# Mutations in a minibinder against a GCN5 family acetyltransferase

The surface this binder covers is a mostly helical patch with a neighbouring loop, where hydrophobic side chains lie among charged and polar ones. It belongs to a GCN5 family acetyltransferase from Vibrionaceae, and the design is a helical minibinder of 72 residues. All structures and mutation effects here are computed by a predictive model rather than measured.

Target sequence: MKSVMRLETPRLILRQLNENDATFVNALYNTEGFLTFVGDKNIRSDIDAAVYLRSTLLPMYKQPYMGLLAVEEKVTGKPVGICGLIKRDTLDDIDLGYGFFPEYQGNGFGKEAAEAMLDIARKTLAVSQVVAITHPTNSKSLKLLDNLGFQFQGQKADDPELVLLQLTF

Starting binder sequence: MREYSEDGREFLERLREYAAREPAYFDEQGRRFAEALRRGRAEGVRAVRRYFPDLTEEVAEAMLDVLLELAQ

Co-folded model of the target and the binder:
Amino acid sequence: MKSVMRLETPRLILRQLNENDATFVNALYNTEGFLTFVGDKNIRSDIDAAVYLRSTLLPMYKQPYMGLLAVEEKVTGKPVGICGLIKRDTLDDIDLGYGFFPEYQGNGFGKEAAEAMLDIARKTLAVSQVVAITHPTNSKSLKLLDNLGFQFQGQKADDPELVLLQLTF
Amino acid sequence: MREYSEDGREFLERLREYAAREPAYFDEQGRRFAEALRRGRAEGVRAVRRYFPDLTEEVAEAMLDVLLELAQ
């Protein structure tokens, strides 16, 4: 039986995505930031988003505490972004992933969500470190990672267009 | 007919439900991949995965199965 992850912070609820989030995913993955820094996934309809959810996002939850969670604002009940821990076959360490609608950036939601996930990594998973991968021109992501205490490690070995940062506990 | 995992079979059933409700979407996908499918199933799978870059092979196969079902 799979554990259903749900976290609460002062302003946010982090919950697992499901196929009912297709409209949210369609909107989020077509923001300028996602198209530029995550890549265009050719999500052009809610059906495309449902396919992406089923094929790419939901399977991550098969590993305990892994996968991108919907970040909901408590006062509205609406999802404003995603945040979570990802285990990639290409990396030894788990990595922190996140992305938010532009209108919900710059108010501390990213840091609040990420700190909750990093606490899971530190205390529940008992890992000694977490990494993050981002484009070197993604100044908002780099600022968030700096505020979280991540330190630049260099270019990603298998994709030199990306940089790797690390937080050691 | 290919053999699907439990997850793949569930996804195939979901796609069939979508096809029943939204036939125009699947007509568009059929047109998008028609040229590749004329060259063979393997080329069709590659075309679907090239257009939807994060799909697994099994999910791409399910998409093609639904498109072929609707093309008869």
């Amino acid at each position: 039986m799979k554990s259903v992850m749900r976290l609460e912070t002062p302003r946010l609820i982090l919950r697992q995505l499901n196929e009912n989030d297709a409209t949210f995913v369609n909107a989020l993955y077509n923001t300028e930031g996602f198209l530029t820094f995550v890549g265009d996934k050719n999500i052009r309809s809610d059906i495309d988003a449902a396919v992406y959810l089923r094929s790419t996002l939901l399977p991550m939850y098969k590993q305990p505490y892994m996968g991108l969670l919907a970040v909901e604002e408590k006062v509205t009940g609406k999802p404003v972004g995603i945040c979570g821990l990802i285990k990639r076959d290409t990396l030894d360490d788990i990595d922190l992933g996140y992305g938010f609608f532009p209108e919900y950036q710059g108010n501390g939601f990213g840091k609040e969500a990420a700190e909750a996930m990093l606490d899971i990594a530190r205390k529940t998973l008992a890992v000694s470190q977490v990494v993050a991968i981002t484009h070197p021109t993604n100044s908002k992501s780099l600022k968030l990672l700096d505020n979280l205490g991540f330190q630049f490690q260099g270019q990603k070995a298998d994709d030199p267009e990306l940089v790797l940062l690390q937080l050691t506990f | 007919m290919r053999e699907y995992s439990e997850d793949g079979r569930e996804f195939l059933e979901r796609l069939r439900e979508y096809a029943a409700r939204e036939p125009a979407y699947f007509d568009e996908q059929g047109r998008r991949f028609a040229e590749a499918l004329r060259r063979g199933r393997a080329e069709g799978v590659r075309a679907v995965r090239r257009y939807f870059p994060d799909l697994t092979e099994e999910v791409a196969e399910a998409m093609l199965d639904v498109l072929l079902e609707l093309a008869q």

Each variant makes one mutation in the running best binder, initially the starting design, and is compared with it.

## Gly40Ser

Q: Binder Gly40 sits in a loop and makes no consistent contact with the target. Does Gly40Ser disrupt association?

A: No, predicted association is about the same. Serine also stays clear of the target, which probably explains the indifference. Gly40 is kept.

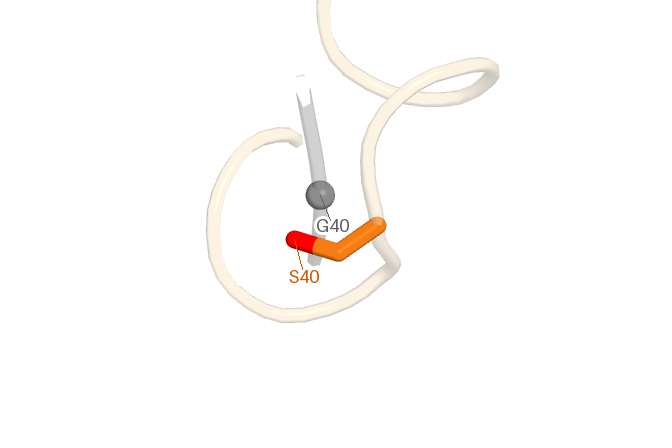
Gly40Ser, with the old residue in gray and the new in orange; target residues, blue in close-ups, are too distant to appear here. Only one of the repeated predictions is pictured each time, with dashes for its possible hydrogen bonds; the description keeps to bonds found in a majority of the models.

## Asp7Glu

Q: Binder Asp7, in helix 1, forms a salt bridge with target Lys62. Should we worry that Asp7Glu might wreck binding?

A: No, it seems to leave predicted binding alone. Glutamate makes the same bridge, suggesting that the flexible lysine accommodates either length of acid. Asp7 stays.

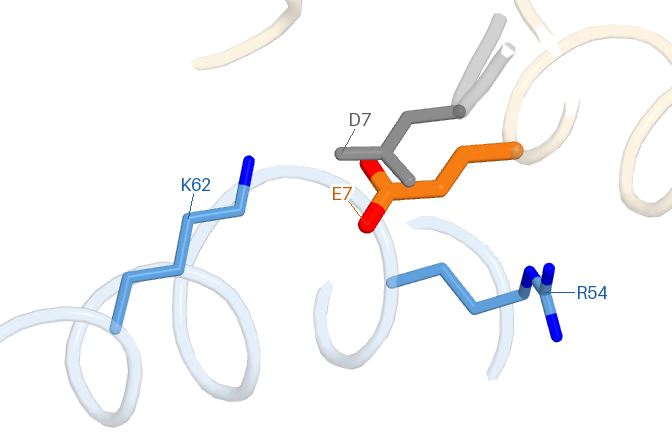
Asp7Glu beside target Arg54 and Lys62.

## Glu10Phe

Q: Binder Glu10, also in helix 1, pairs with the positive charge of target Arg54. Is Glu10Phe harmful or helpful?

A: Very harmful, by the prediction. The binder can no longer be placed reliably, so its new contacts are unknown. Losing the charge pair, adding a bulky ring, or both may be responsible. Glu10 stays.

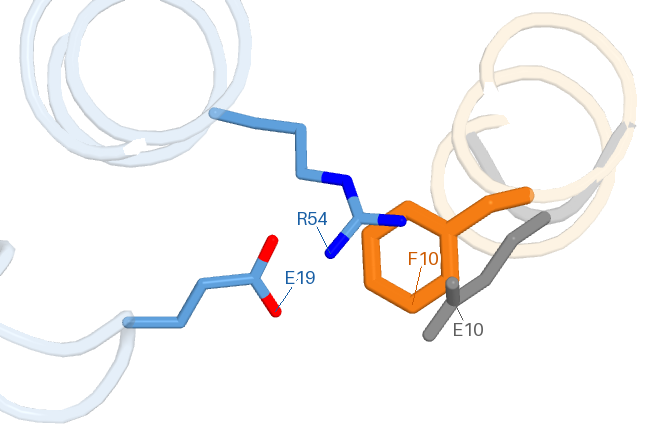
Glu10Phe, overlaid on the earlier design's pose, with target Glu19 and Arg54.

## Tyr25Arg

Q: Binder Tyr25, in helix 2, rests against target Ile47 and Asp48 and hydrogen-bonds to the latter. Is Tyr25Arg expected to keep, gain or lose binding?

A: It is expected to lose a great deal, and the modelled arrangement becomes uncertain. Arginine might seem a natural partner for an aspartate, but it probably cannot replace the ring's fit against the isoleucine. Tyr25 is retained.

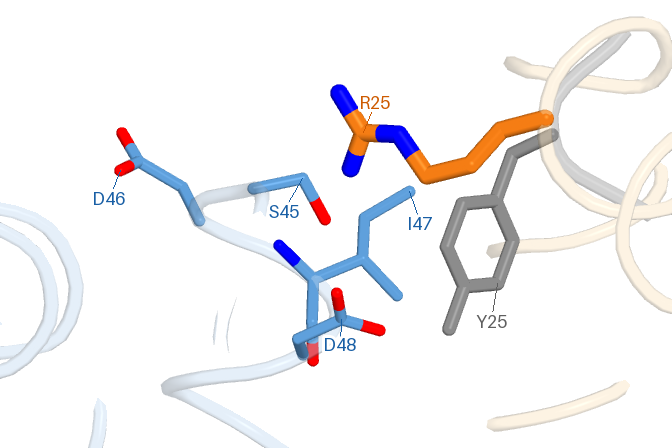
Tyr25Arg, overlaid on the earlier design's pose, near target Asp46, Ile47 and Asp48.

## Arg14Phe

Q: Binder Arg14, in helix 1, makes a salt bridge with target Glu19. Does Arg14Phe disrupt association?

A: No, predicted association is strongly promoted. The ring lies against target Val51 and Arg54. Binder Asp7 gains packing with target Lys62, and binder Phe11 with target Ser55. Meanwhile binder Phe52 leaves target Asn42 and Asp48, and binder Asp54 loses a backbone hydrogen bond to target Thr56.

Covering the valine and the arginine's hydrocarbon stem is plausibly worth more than a salt bridge that competes with water. This variant becomes the running best.

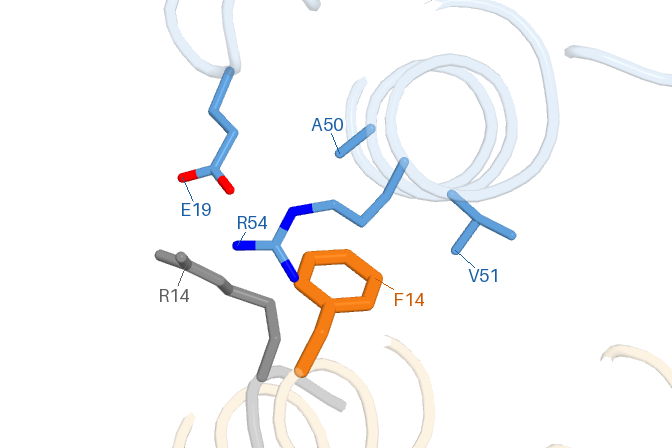
Arg14Phe among target Glu19, Ala50, Val51 and Arg54.

## Asp54Gln

Q: Binder Asp54, in a loop, touches target Lys41, Tyr52 and Thr56, with a salt bridge to the lysine and a hydrogen bond to the tyrosine. Is Asp54Gln cause for concern?

A: Yes, binding is predicted to worsen sharply. Glutamine keeps only packing against target Tyr52, although binder Phe14 now reaches target Glu19. The loss of both polar links is the likely cost. Asp54 stays.

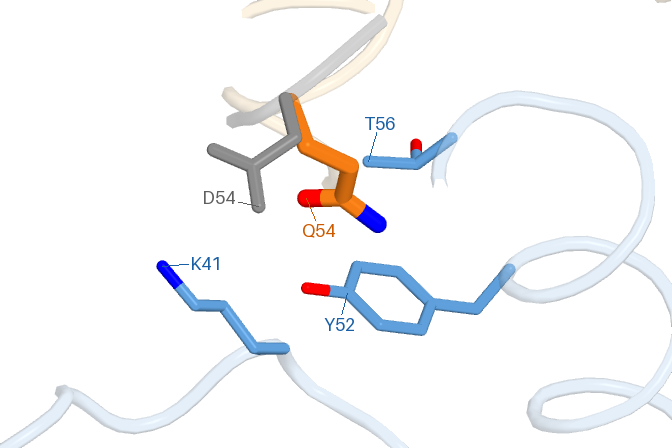
Asp54Gln with target Lys41, Tyr52 and Thr56.

## Asp54Glu

Q: Asp54Glu preserves the charge facing target Lys41 and lengthens the side chain by one carbon. Is it harmful or helpful?

A: Very harmful, according to the model. Glutamate keeps the salt bridge and the same neighbours, but loses the hydrogen bond to target Tyr52. Charge alone seems insufficient, and aspartate's shorter reach may be what satisfies both partners at once. The running best is unchanged.

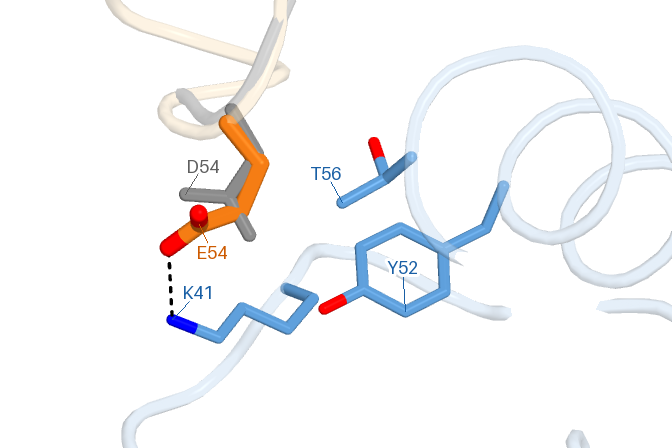
Asp54Glu with target Lys41, Tyr52 and Thr56.

## Tyr51His

Q: Binder Tyr51, in helix 3, leans on target Asn42 and makes a backbone hydrogen bond to it. Should we expect Tyr51His to keep, gain or lose binding?

A: It is predicted to keep it. Histidine gives up the packing but preserves the backbone bond, so the side chain probably contributes little. Tyr51 remains.

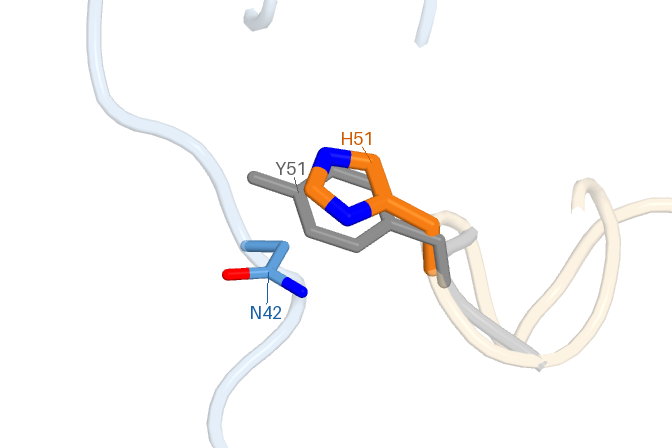
Tyr51His next to target Asn42.

## Tyr25Ile

Q: Tyr25Ile puts a branched hydrocarbon where the binder's tyrosine meets target Ile47 and Asp48. Does it disrupt association?

A: Yes, predicted association is badly disrupted, and no trustworthy placement emerges. Isoleucine has neither a flat ring nor a hydroxyl, which suggests that hydrophobicity alone is not enough here. Tyr25 stays.

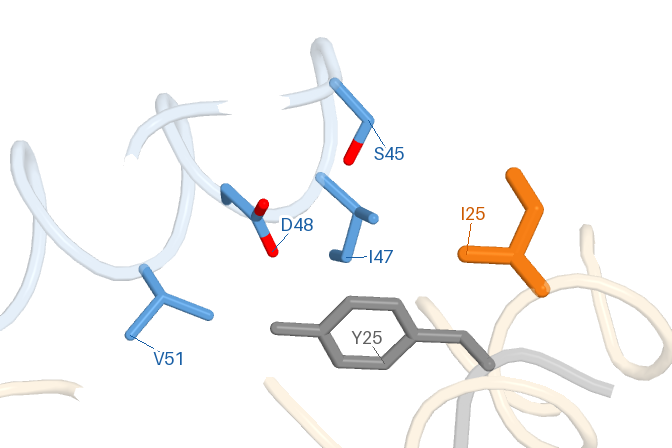
Tyr25Ile, overlaid on the earlier design's pose, near target Ile47, Asp48 and Val51.

## Tyr25Glu

Q: Tyr25Glu replaces the same tyrosine, the hydrogen-bond partner of target Asp48, with an acid. Should we fear for binding?

A: Yes, it is predicted to be far weaker. Glutamate touches target Ile47 but loses Asp48, perhaps through charge repulsion.

Other contacts shift too. Binder Phe14 trades target Val51 for Glu19, while binder Asp7 and Phe11 lose packing with target Lys62 and Ser55, respectively. Target Ile47 gains contact with binder Phe26 and a hydrogen bond from binder Tyr18 to its backbone. Like arginine and isoleucine, glutamate apparently cannot stand in for a ring and hydroxyl together, and Tyr25 is kept.

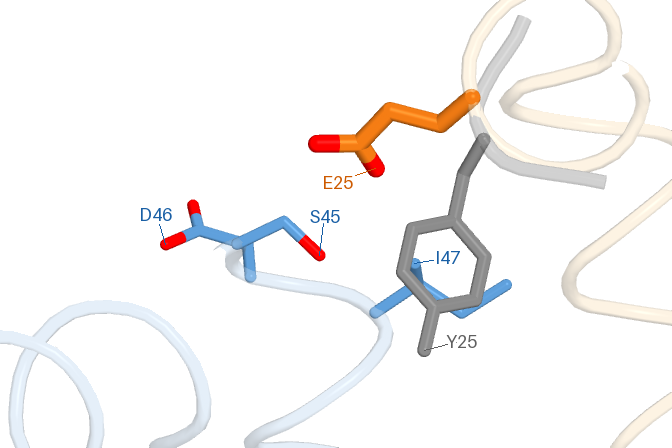
Tyr25Glu, with the old binder overlaid on the new pose, near target Ser45, Asp46 and Ile47.

## Leu55Phe

Q: In the running best, binder loop residue Leu55 only grazes target Ser55 and Thr56. Is Leu55Phe harmful or helpful?

A: Very helpful, the prediction says. Phenylalanine settles against target Val51 and Ser55, and binder Val59 regains contact with that serine. The larger ring probably fills space that leucine leaves open. This variant is now the running best.

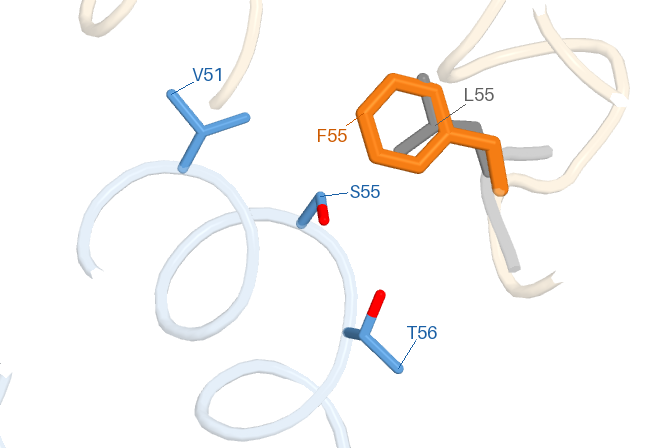
Leu55Phe beside target Val51, Ser55 and Thr56.

## Val59Asn

Q: Binder Val59, in helix 4, sits against target Ser55. Is Val59Asn likely to keep, gain or lose binding?

A: The model expects it to keep binding. Asparagine touches the same serine, whose small polar side chain seems to accept either neighbour. Val59 stays.

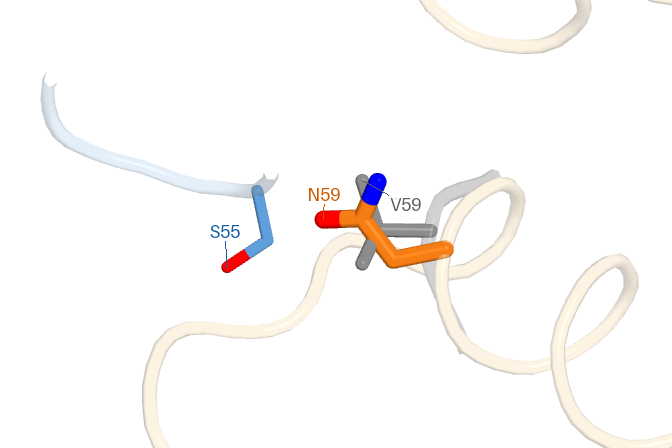
Val59Asn next to target Ser55.

## Tyr51His alongside Phe55

Q: With Phe55 now in the binder, its Tyr51 still has packing and a backbone hydrogen bond with target Asn42. Does Tyr51His disrupt association in this setting?

A: No, computed association is essentially unaffected. This time histidine preserves both contacts. A similar outcome with or without the packing suggests that the packing matters little. Tyr51 is retained.

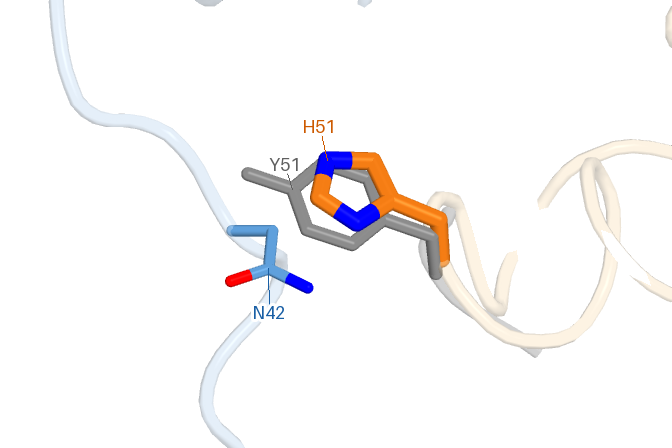
Tyr51His beside target Asn42.

## Glu6Gln

Q: Binder Glu6, in helix 1, just brushes target Lys62. Need we worry about removing its charge with Glu6Gln?

A: No, predicted binding hardly changes. Glutamine has no persistent target contact, and the original one is probably too marginal to matter. Glu6 stays.

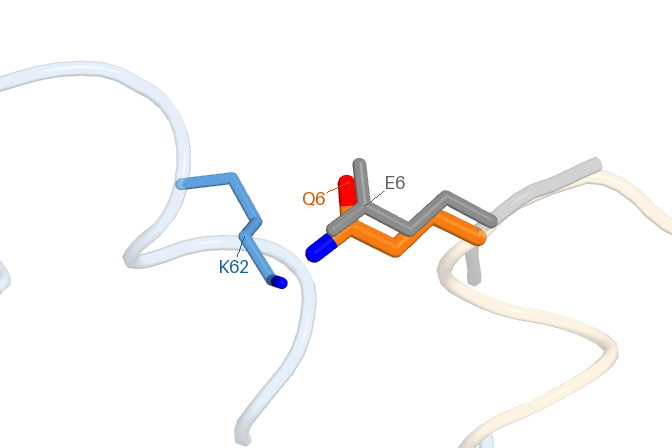
Glu6Gln near target Lys62.

## Tyr18Leu

Q: Binder Tyr18, in helix 1, covers target Ile47, Ala50 and Val51. Is Tyr18Leu harmful or helpful?

A: Helpful, by the prediction. Leucine touches only target Ile47, so the contacts do not explain the gain. Its greater preference for helices is one possibility. The variant becomes the running best.

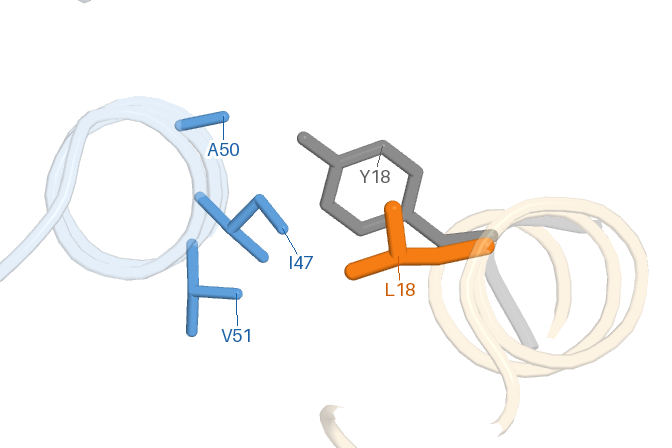
Tyr18Leu with target Ile47, Ala50 and Val51.

## Asp54Gly

Q: Binder Asp54 still holds target Lys41 by a salt bridge and target Tyr52 by a hydrogen bond. Would Asp54Gly, which removes the side chain, keep, gain or lose binding?

A: It is predicted to lose binding. Glycine merely skims target Thr56, and binder Tyr25 loses its packing against target Asp48. As with glutamine and glutamate, failure to make both polar links is a likely cause. The penalty is smaller than theirs, though the running best has changed in between. Asp54 is kept.

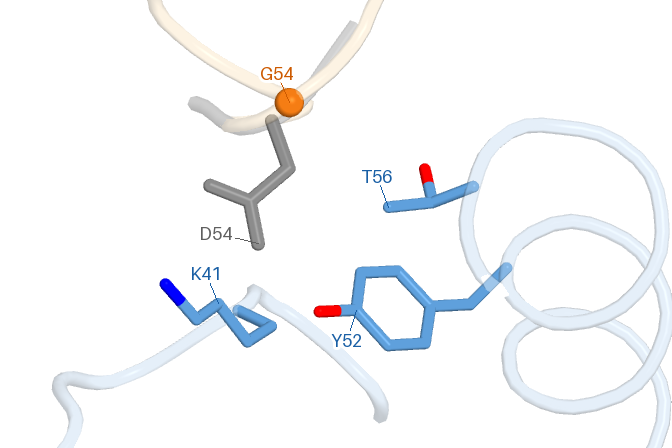
Asp54Gly with target Lys41, Tyr52 and Thr56.

## Arg14Phe, Tyr18Leu and Leu55Phe together

The best design overall carries these three mutations. It ranks far above the start, and its interface is predicted with confidence.

Final binder sequence: MREYSEDGREFLEFLRELAAREPAYFDEQGRRFAEALRRGRAEGVRAVRRYFPDFTEEVAEAMLDVLLELAQ

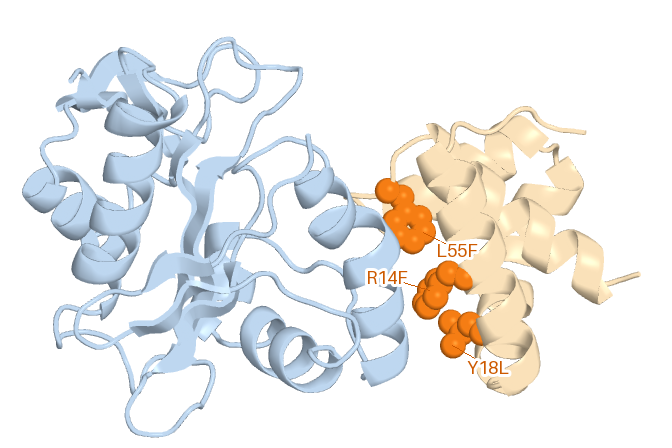
The whole final complex, with the target in pale blue, the binder in pale orange and the side chains from Arg14Phe, Tyr18Leu and Leu55Phe as orange spheres.

## What this target wants from a binder

The predictions favor aromatic cover around target Val51 and its helical neighbours, supplied by binder Phe11, Phe14 and Phe55. The rings at 14 and 55 each bring a large gain, while position 11 is untested. Beside target Ile47, leucine is preferred to tyrosine at binder position 18.

They also favor two closely fitted side chains. Binder Tyr25 lays its ring against target Ile47 and hydrogen-bonds to target Asp48, and binder Asp54 links target Lys41 and Tyr52. Acids suit binder positions 7 and 10, both of which pair with target Lys62 in the final model.

The substitutions to avoid, by these predictions, are arginine, isoleucine or glutamate at binder position 25, glutamine, glutamate or glycine at 54, and phenylalanine at 10. The mutations tried at binder positions 6, 7, 40, 51 and 59 make little difference. Added rings appear to pay where they reach the target's hydrophobic patch and leave the links made by binder Glu10, Tyr25 and Asp54 available.